A small β-barrel offers an antibody no deep pocket. At this site on a cold shock domain-containing protein from the Terrabacteria group, exposed valine and isoleucine side chains lie among acidic and basic residues, beside a flexible-looking C-terminal tail. A nanobody has to cover the greasy patch without stranding the charges around it.

The target sequence: MERGVVKWFDGRMGYGFVVDAQGRDVFLHRRVLRRAGRRRLDPGEIVEYEAEVTPRGIKITQLVVRAREPLE

The starting nanobody: EVQLVESGGGLVQAGGSLGLSCSASGLTSSINVLGWYRQAPGKQREFVARIFNVGVIKYADTVKGRFTISRDNAKNTVYLQMNSLKPEDTAVYYCSSRELGSPRYWGQGTLVTVSS

Structure prediction before any mutation:
């Protein structure tokens, strides 16, 4: 699994982005987030995920949300 | 082992500005965070701002719009530009680092005094 930092997630739009270690945006759809047992993510949360590269970018296929570490 | 060295503290008049910097060494993770906390006499240390190496930023509500955090990843240096300073900003300011799976590290602190 890869690690990333939540950039933002918009519950109204139903998607958001995680930033990987190279600074690239990685797409997160609400369906994947809900399968991980969450409805919301805040900027700065650290997640572990599996992703696939598509012609339109990198998208998350499976997500694990860790506790809020190391932020506060 | 992470080492953090702050600089830039001093005495400033209310309404003034002051810039802090912190040089970090020993960071090893591809995702890490540098930040600023402060502690006024008789109070608990409180969060001020933090920035990930990948650019995600957070500010405490009490400093939003007045303070700006930035980071130079090539130098592993974090900066805090403090504008519109108030007497209640008087505190020892501490640089802090975290990496997942590692303890939080602290610098020695730098004193900022804002006089009315």
């Amino acid at each position: 699994m890869e690690r990333g930092v939540v950039k933002w997630f918009d519950g109204r739009m139903g998607y958001g982005f995680v930033v990987d270690a190279q600074g690239r945006d990685v797409f997160l759809h609400r369906r994947v987030l809900r399968r991980a047992g969450r409805r919301r993510l805040d900027p700065g949360e650290i997640v572990e995920y599996e992703a696939e590269v598509t012609p339109r970018g990198i998208k998350i296929t499976q997500l694990v949300v860790r506790a809020r570490e190391p932020l506060e | 082992e992470v080492q953090l060295v702050e600089s830039g503290g001093g005495l400033v008049q209310a309404g003034g500005s002051l810039g802090l910097s912190c040089s970090a060494s020993g960071l090893t993770s591809s995702i890490n965070v540098l930040g600023w906390y402060r502690q006024a006499p008789g109070k608990q240390r409180e969060f001020v701002a933090r920035i990930f190496n990948v650019g995600v930023i957070k500010y405490a509500d009490t400093v939003k719009g007045r303070f700006t955090i930035s980071r130079d990843n090539a130098k592993n240096t974090v900066y805090l530009q403090m504008n519109s300073l108030k007497p209640e900003d008087t505190a020892v300011y501490y640089c802090s680092s975290r990496e997942l799976g590692s303890p939080r590290y602290w610098g020695q602190g730098t004193l900022v005094t804002v006089s009315s």

All structures and effects on binding here are a prediction model's estimates, not measurements. Numbering runs sequentially along each chain, with no antibody scheme. Substitutions are always in the nanobody, and each mutant is compared with the parent, the best design up to that point.

## Tyrosine at 54

What does Val54→Tyr do in CDR2? Predicted affinity falls. The valine nestles against the target's Val5, Val19 and Ala21, whereas the mutant cannot be placed reliably. A phenol ring may be too bulky for this patch of small side chains.

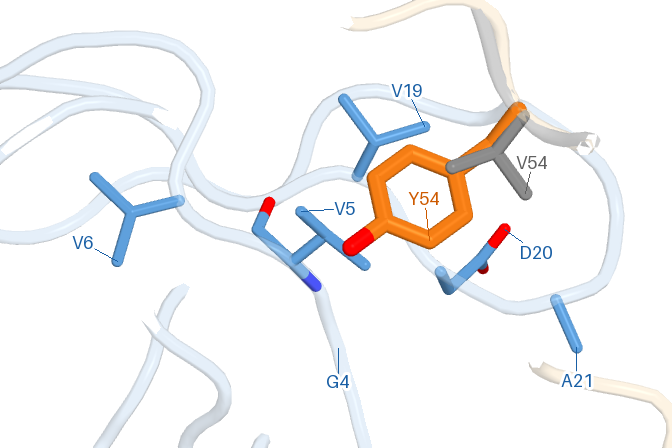
Val54→Tyr laid onto the parent's pose near target Val5, Val19 and Ala21, with the old side chain gray, the new one orange and target residues blue. Throughout, dashed lines are the polar contacts of just the one model drawn; the discussion ignores those that don't recur across predictions.

## Lysine at 50, aspartate at 98

How does Arg50→Lys in CDR2 fare alongside Arg98→Asp in CDR3? The mutant is a poorer predicted binder. In the parent, Arg50 hydrogen-bonds to the backbone of target Pro43, and Arg98 grazes the target's Glu69 and Pro70. The mutant's docking is uncertain, and either substitution could be responsible.

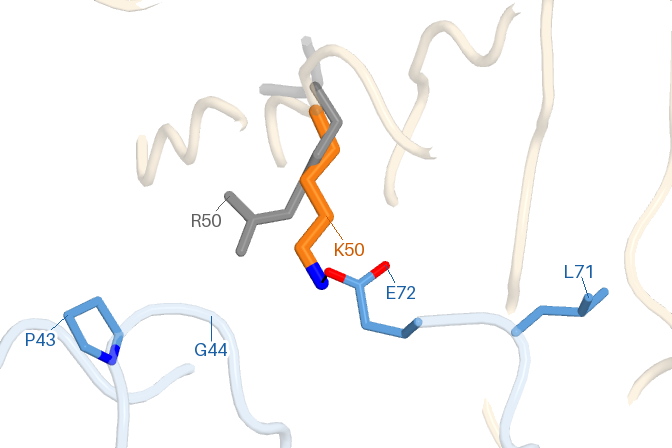
Arg50→Lys beside target Pro43, Gly44, Leu71 and Glu72.

## Isoleucine at 29, alanine at 56

What about Ser29→Ile in CDR1 with Val56→Ala in CDR2? The modelled interface deteriorates sharply, leaving no dependable binding geometry. Ser29 only brushes target Arg3, while Val56 rests on the target's Val5 and Pro43. Trimming the valine plausibly costs hydrophobic contact, though the isoleucine may contribute.

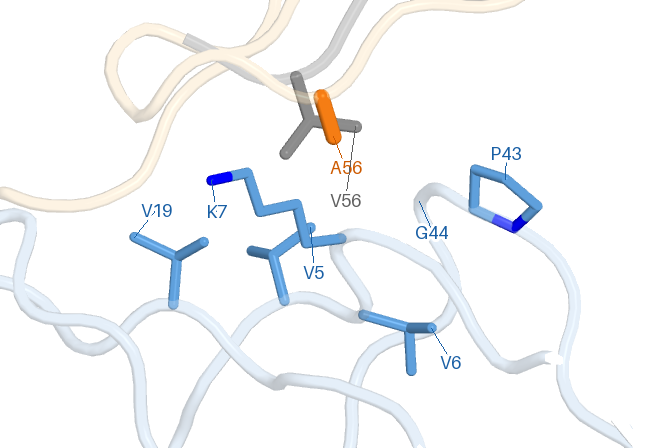
Val56→Ala among target Val5, Lys7, Val19 and Pro43.

## Lysine at 104

Does Arg104→Lys in CDR3 matter? It is predicted to be neutral, so the parent stays. The arginine skims the target's tail from Pro70 to Glu72. Lysine keeps the charge, leans on Glu72 and hydrogen-bonds to its backbone, yet this brings no evident gain.

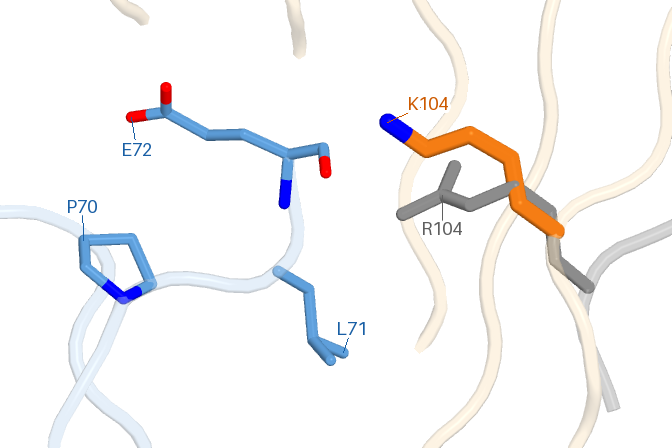
Arg104→Lys next to target Pro70, Leu71 and Glu72.

## Phenylalanine at 50, aspartate at 104

What happens with Arg50→Phe plus Arg104→Asp? Computed binding goes down steeply, and the mutant finds no convincing position. Phenylalanine's ring cannot supply Arg50's hydrogen bond to target Pro43, and aspartate would bring negative charge toward the target's acidic tail. Either could do harm.

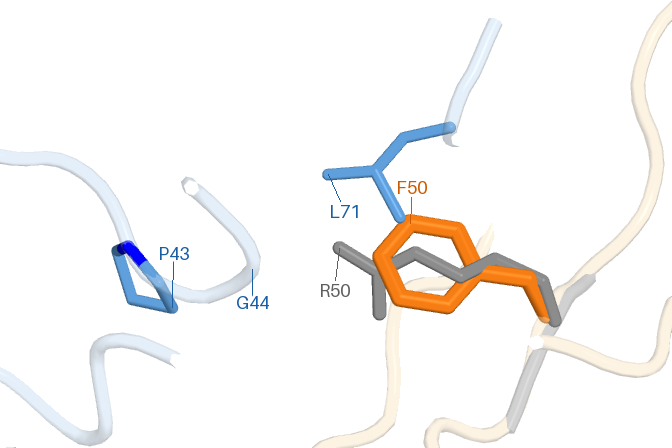
Arg50→Phe laid onto the parent's pose near target Pro43, Gly44 and Leu71.

## Asparagine at 29

How is Ser29→Asn received? Predicted affinity is about unchanged, and the parent is retained. Serine's faint touch on target Arg3 gives way to no lasting contact, suggesting that the touch contributes little.

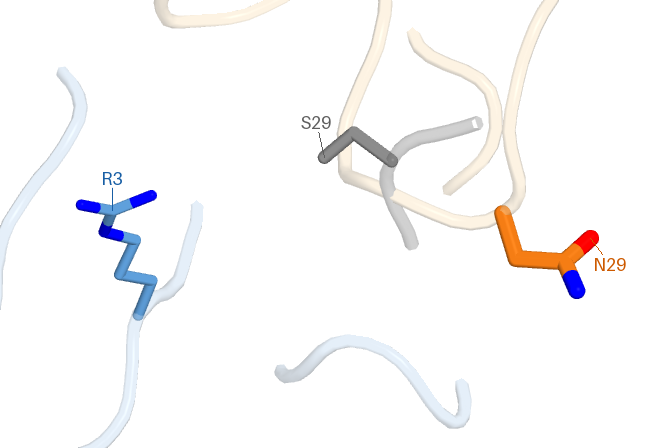
Ser29→Asn near target Arg3.

## Tyrosine at 52

What follows from Phe52→Tyr in CDR2? The substitution is predicted to be deleterious. Phe52 lies against the target's Val5, Gly44, Ile46 and Leu71, but with tyrosine the arrangement becomes doubtful. The added hydroxyl may lack room or a polar partner there.

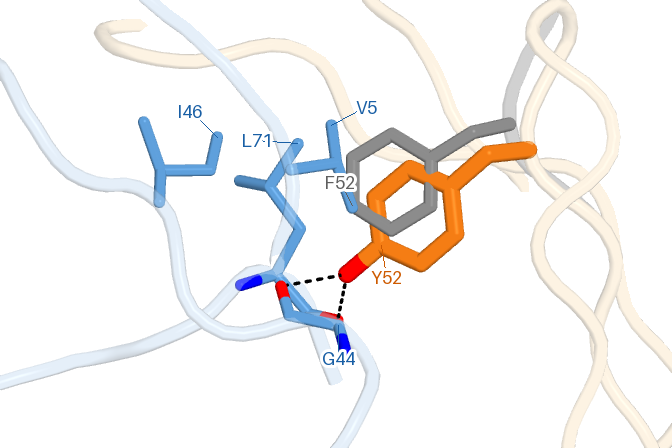
Phe52→Tyr amid target Val5, Gly44, Ile46 and Leu71.

## Tryptophan at 52, valine at 98

And Phe52→Trp with Arg98→Val? This is a much poorer predicted binder, with no trustworthy docking. The indole may crowd the space between target Val5 and Leu71. Valine also removes a positive charge near target Glu69, so the cause is unresolved.

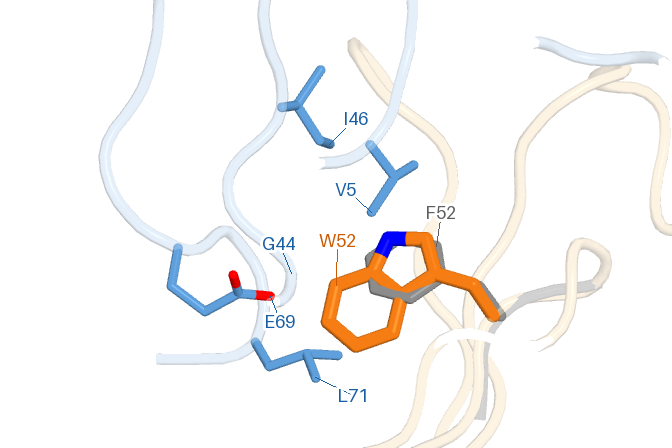
Phe52→Trp with target Val5, Gly44, Ile46, Glu69 and Leu71.

## Serine at 52, aspartate at 98

Where does Phe52→Ser with Arg98→Asp lead? Predicted affinity rises, and this mutant becomes the parent. Ser52 keeps only the contact with target Val5, and Asp98 lightly touches target Ile46.

The whole nanobody shifts. Its Val33 now meets target Ile46, and its Arg50 settles against target Gly44, though close to the like-charged target Arg68. Meanwhile, Val54 leaves target Ala21, Leu100 leaves target Arg3, and Lys58 loses its salt bridge to target Glu72. Removing the ring may permit this new seating, but Asp98 arrives with it and neither can claim the gain alone.

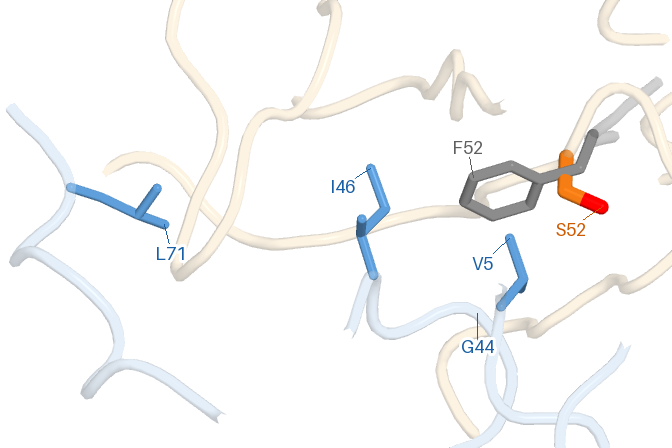
Phe52→Ser with target Val5, Gly44, Ile46 and Leu71.

## Isoleucine at 98, tryptophan at 99

How do Asp98→Ile and Glu99→Trp affect CDR3? Computed binding drops a long way, and the mutant's placement is unclear. Asp98 has only slight contact with target Ile46, but Glu99 forms a salt bridge with target Arg3. Replacing both acids with hydrophobes forfeits that pairing and probably suits the nearby target arginines poorly.

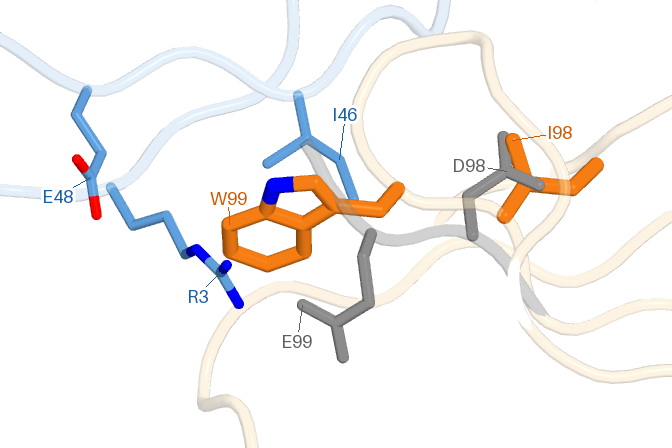
Glu99→Trp and Asp98→Ile laid onto the parent's pose near target Arg3, Ile46 and Glu48.

## Positions 31, 56 and 100

What comes of combining Ile31→Tyr, Val56→Asn and Leu100→Trp, one in each CDR? The modelled interface deteriorates badly, and no clear complex emerges. In the parent, Ile31 covers the target's Arg3 to Val5 and Ala21. Val56 touches target Val5, Lys7 and Pro43, and Leu100 lies along target Ile46 to Glu48 and Arg66. Large rings and a polar amide may fit these aliphatic seats poorly, but their effects cannot be separated.

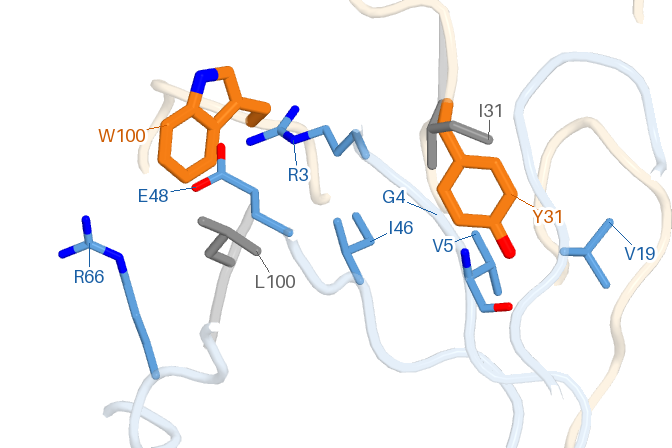
Leu100→Trp and Ile31→Tyr laid onto the parent's pose near target Arg3, Val5, Ile46, Glu48 and Arg66.

## Threonine at 30

Does Ser30→Thr in CDR1 make a difference? Predicted affinity falls. Both residues just reach target Ala21, so the contacts do not explain the loss.

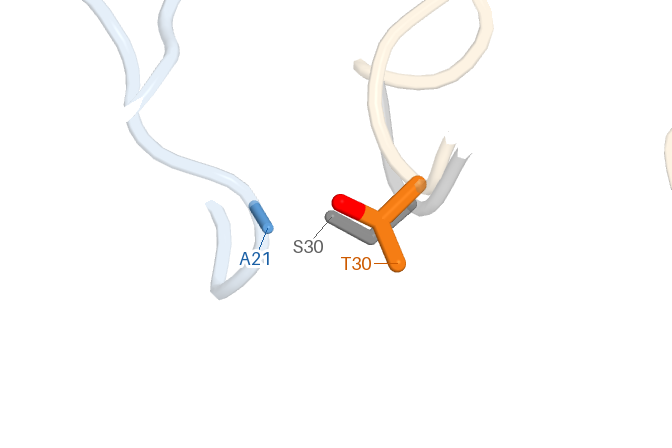
Ser30→Thr beside target Ala21.

## Lysine at 50

What does Arg50→Lys do by itself in the present parent? It is predicted to be beneficial and is carried forward. Lysine gives up the hydrogen bond to target Pro43 but stays against target Gly44, and it no longer sits close to target Arg68. The nanobody's Val33 also picks up target Val5. Relief of charge repulsion is a plausible reason. The earlier, poorer mutant with Lys50 and Asp98 still had Phe52, so that pair's value evidently depends on its setting.

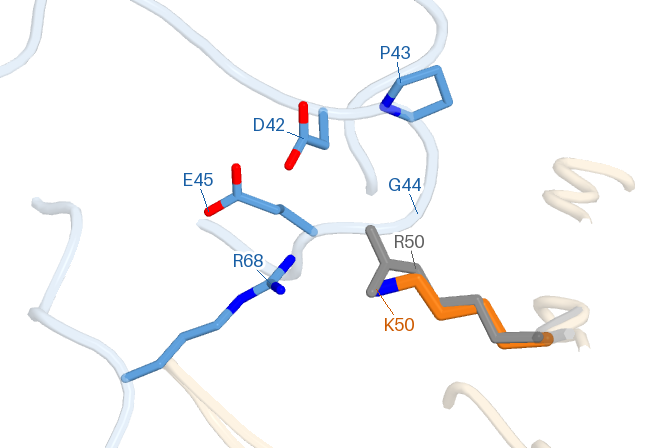
Arg50→Lys near target Pro43, Gly44 and Arg68.

## Arginine at 33

How about Val33→Arg in CDR1? Computed binding goes down heavily, and the model cannot settle on an orientation. Valine sits on the target's Val5 and Ile46, a nonpolar surface that probably cannot accommodate a long, charged side chain.

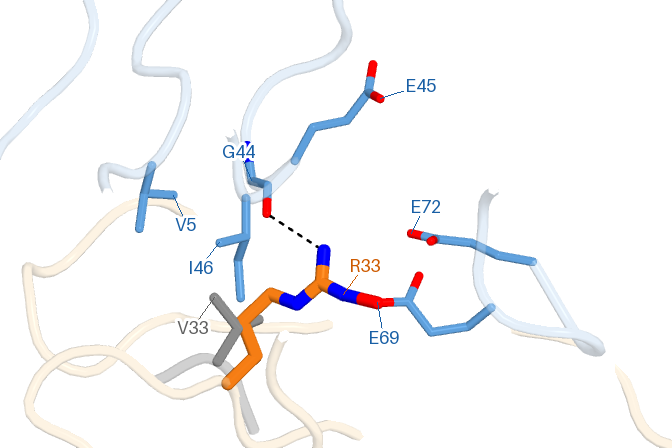
Val33→Arg near target Val5, Gly44, Glu45 and Ile46.

## Positions 30, 34 and 101

What results from Ser30→Gly and Leu34→Met in CDR1 with Gly101→His in CDR3? The modelled interface improves greatly, making this the new parent. Gly101 merely skirts the target's Ile46, Arg66 and Arg68, whereas His101 hydrogen-bonds to target Glu48. Gly30 loses serine's light touch on target Ala21, and neither residue at 34 makes steady contact.

Elsewhere, the nanobody gains salt bridges from Lys50 to target Glu72 and from Asp98 to target Arg66, and its Val56 reaches target Val19. It loses the bridge from Glu99 to target Arg3, along with Val33's contact with target Val5 and Leu100's with target Val47. Histidine offers the most visible explanation, but the other substitutions could help by reshaping CDR1.

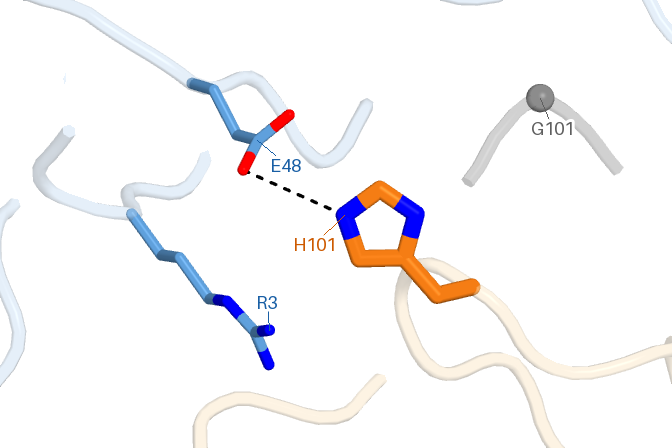
Gly101→His near target Arg3 and Glu48, with the old binder laid onto the new pose.

## Aspartate at 52

What is the effect of Ser52→Asp? It is predicted to be strongly deleterious, and the docking becomes unreliable. Serine is small and uncharged against target Val5. A carboxylate there would probably shed water without finding a compensating partner.

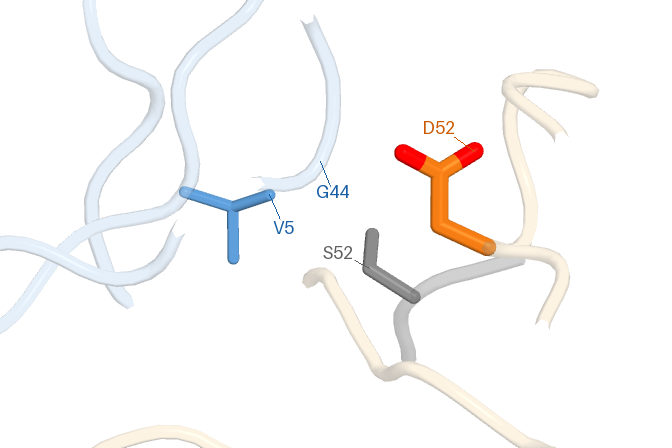
Ser52→Asp beside target Val5 and Gly44.

## Phenylalanine at 52, arginine at 98

What if Ser52→Phe and Asp98→Arg restore the starting residues? Predicted affinity falls sharply, with no well-defined complex. Arginine would turn the salt bridge with target Arg66 into a meeting of like charges, and the ring may no longer fit where serine touches target Val5. Residues that work in the starting pose need not suit the shifted one.

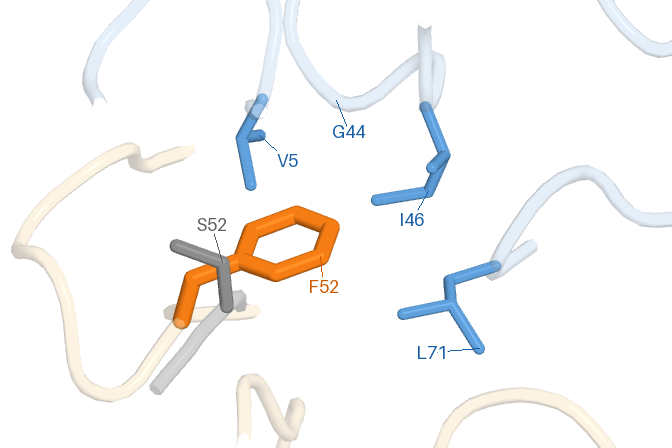
Ser52→Phe with target Val5, Gly44, Ile46 and Leu71.

## What this target wants

The best design carries Ser30→Gly, Leu34→Met, Arg50→Lys, Phe52→Ser, Arg98→Asp and Gly101→His. It is a far better predicted binder than the start, and its interface is modelled with confidence.

Its sequence: EVQLVESGGGLVQAGGSLGLSCSASGLTSGINVMGWYRQAPGKQREFVAKISNVGVIKYADTVKGRFTISRDNAKNTVYLQMNSLKPEDTAVYYCSSDELHSPRYWGQGTLVTVSS

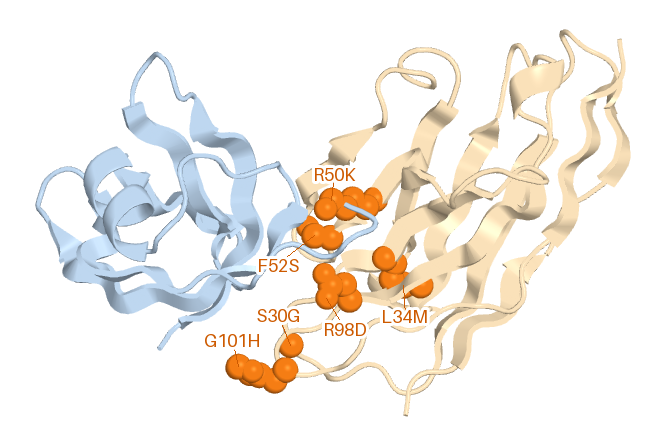
The final complex, with the target pale blue, the nanobody pale orange and side chains that differ from the start as orange spheres.

The predictions favor modest aliphatic side chains over the target's Val5, Val19, Ala21 and Ile46, supplied by the nanobody's Ile31, Val33, Val54, Val56 and Leu100. Beside them, position 52 does best small and uncharged, at least when paired with Asp98. Framework residues Tyr37 and Trp106 cover target Leu71, though neither was varied.

Around that core, the favored design matches polar partners: Lys50 with target Glu72, Lys58 with target Asp42, Asp98 with target Arg66, and a hydrogen bond from His101 to target Glu48. Conservative changes at 29 and 104 make little predicted difference in the starting pose.

The predictions argue against tyrosine at 52 or 54, aspartate at 52, arginine at 33 and threonine at 30. Less directly, since these came in combinations, they discourage large rings at 31 and 100 and shrinking Val56 or making it polar. They also favor judging positions 50, 52 and 98 together, because what suits each appears to depend on how the nanobody sits.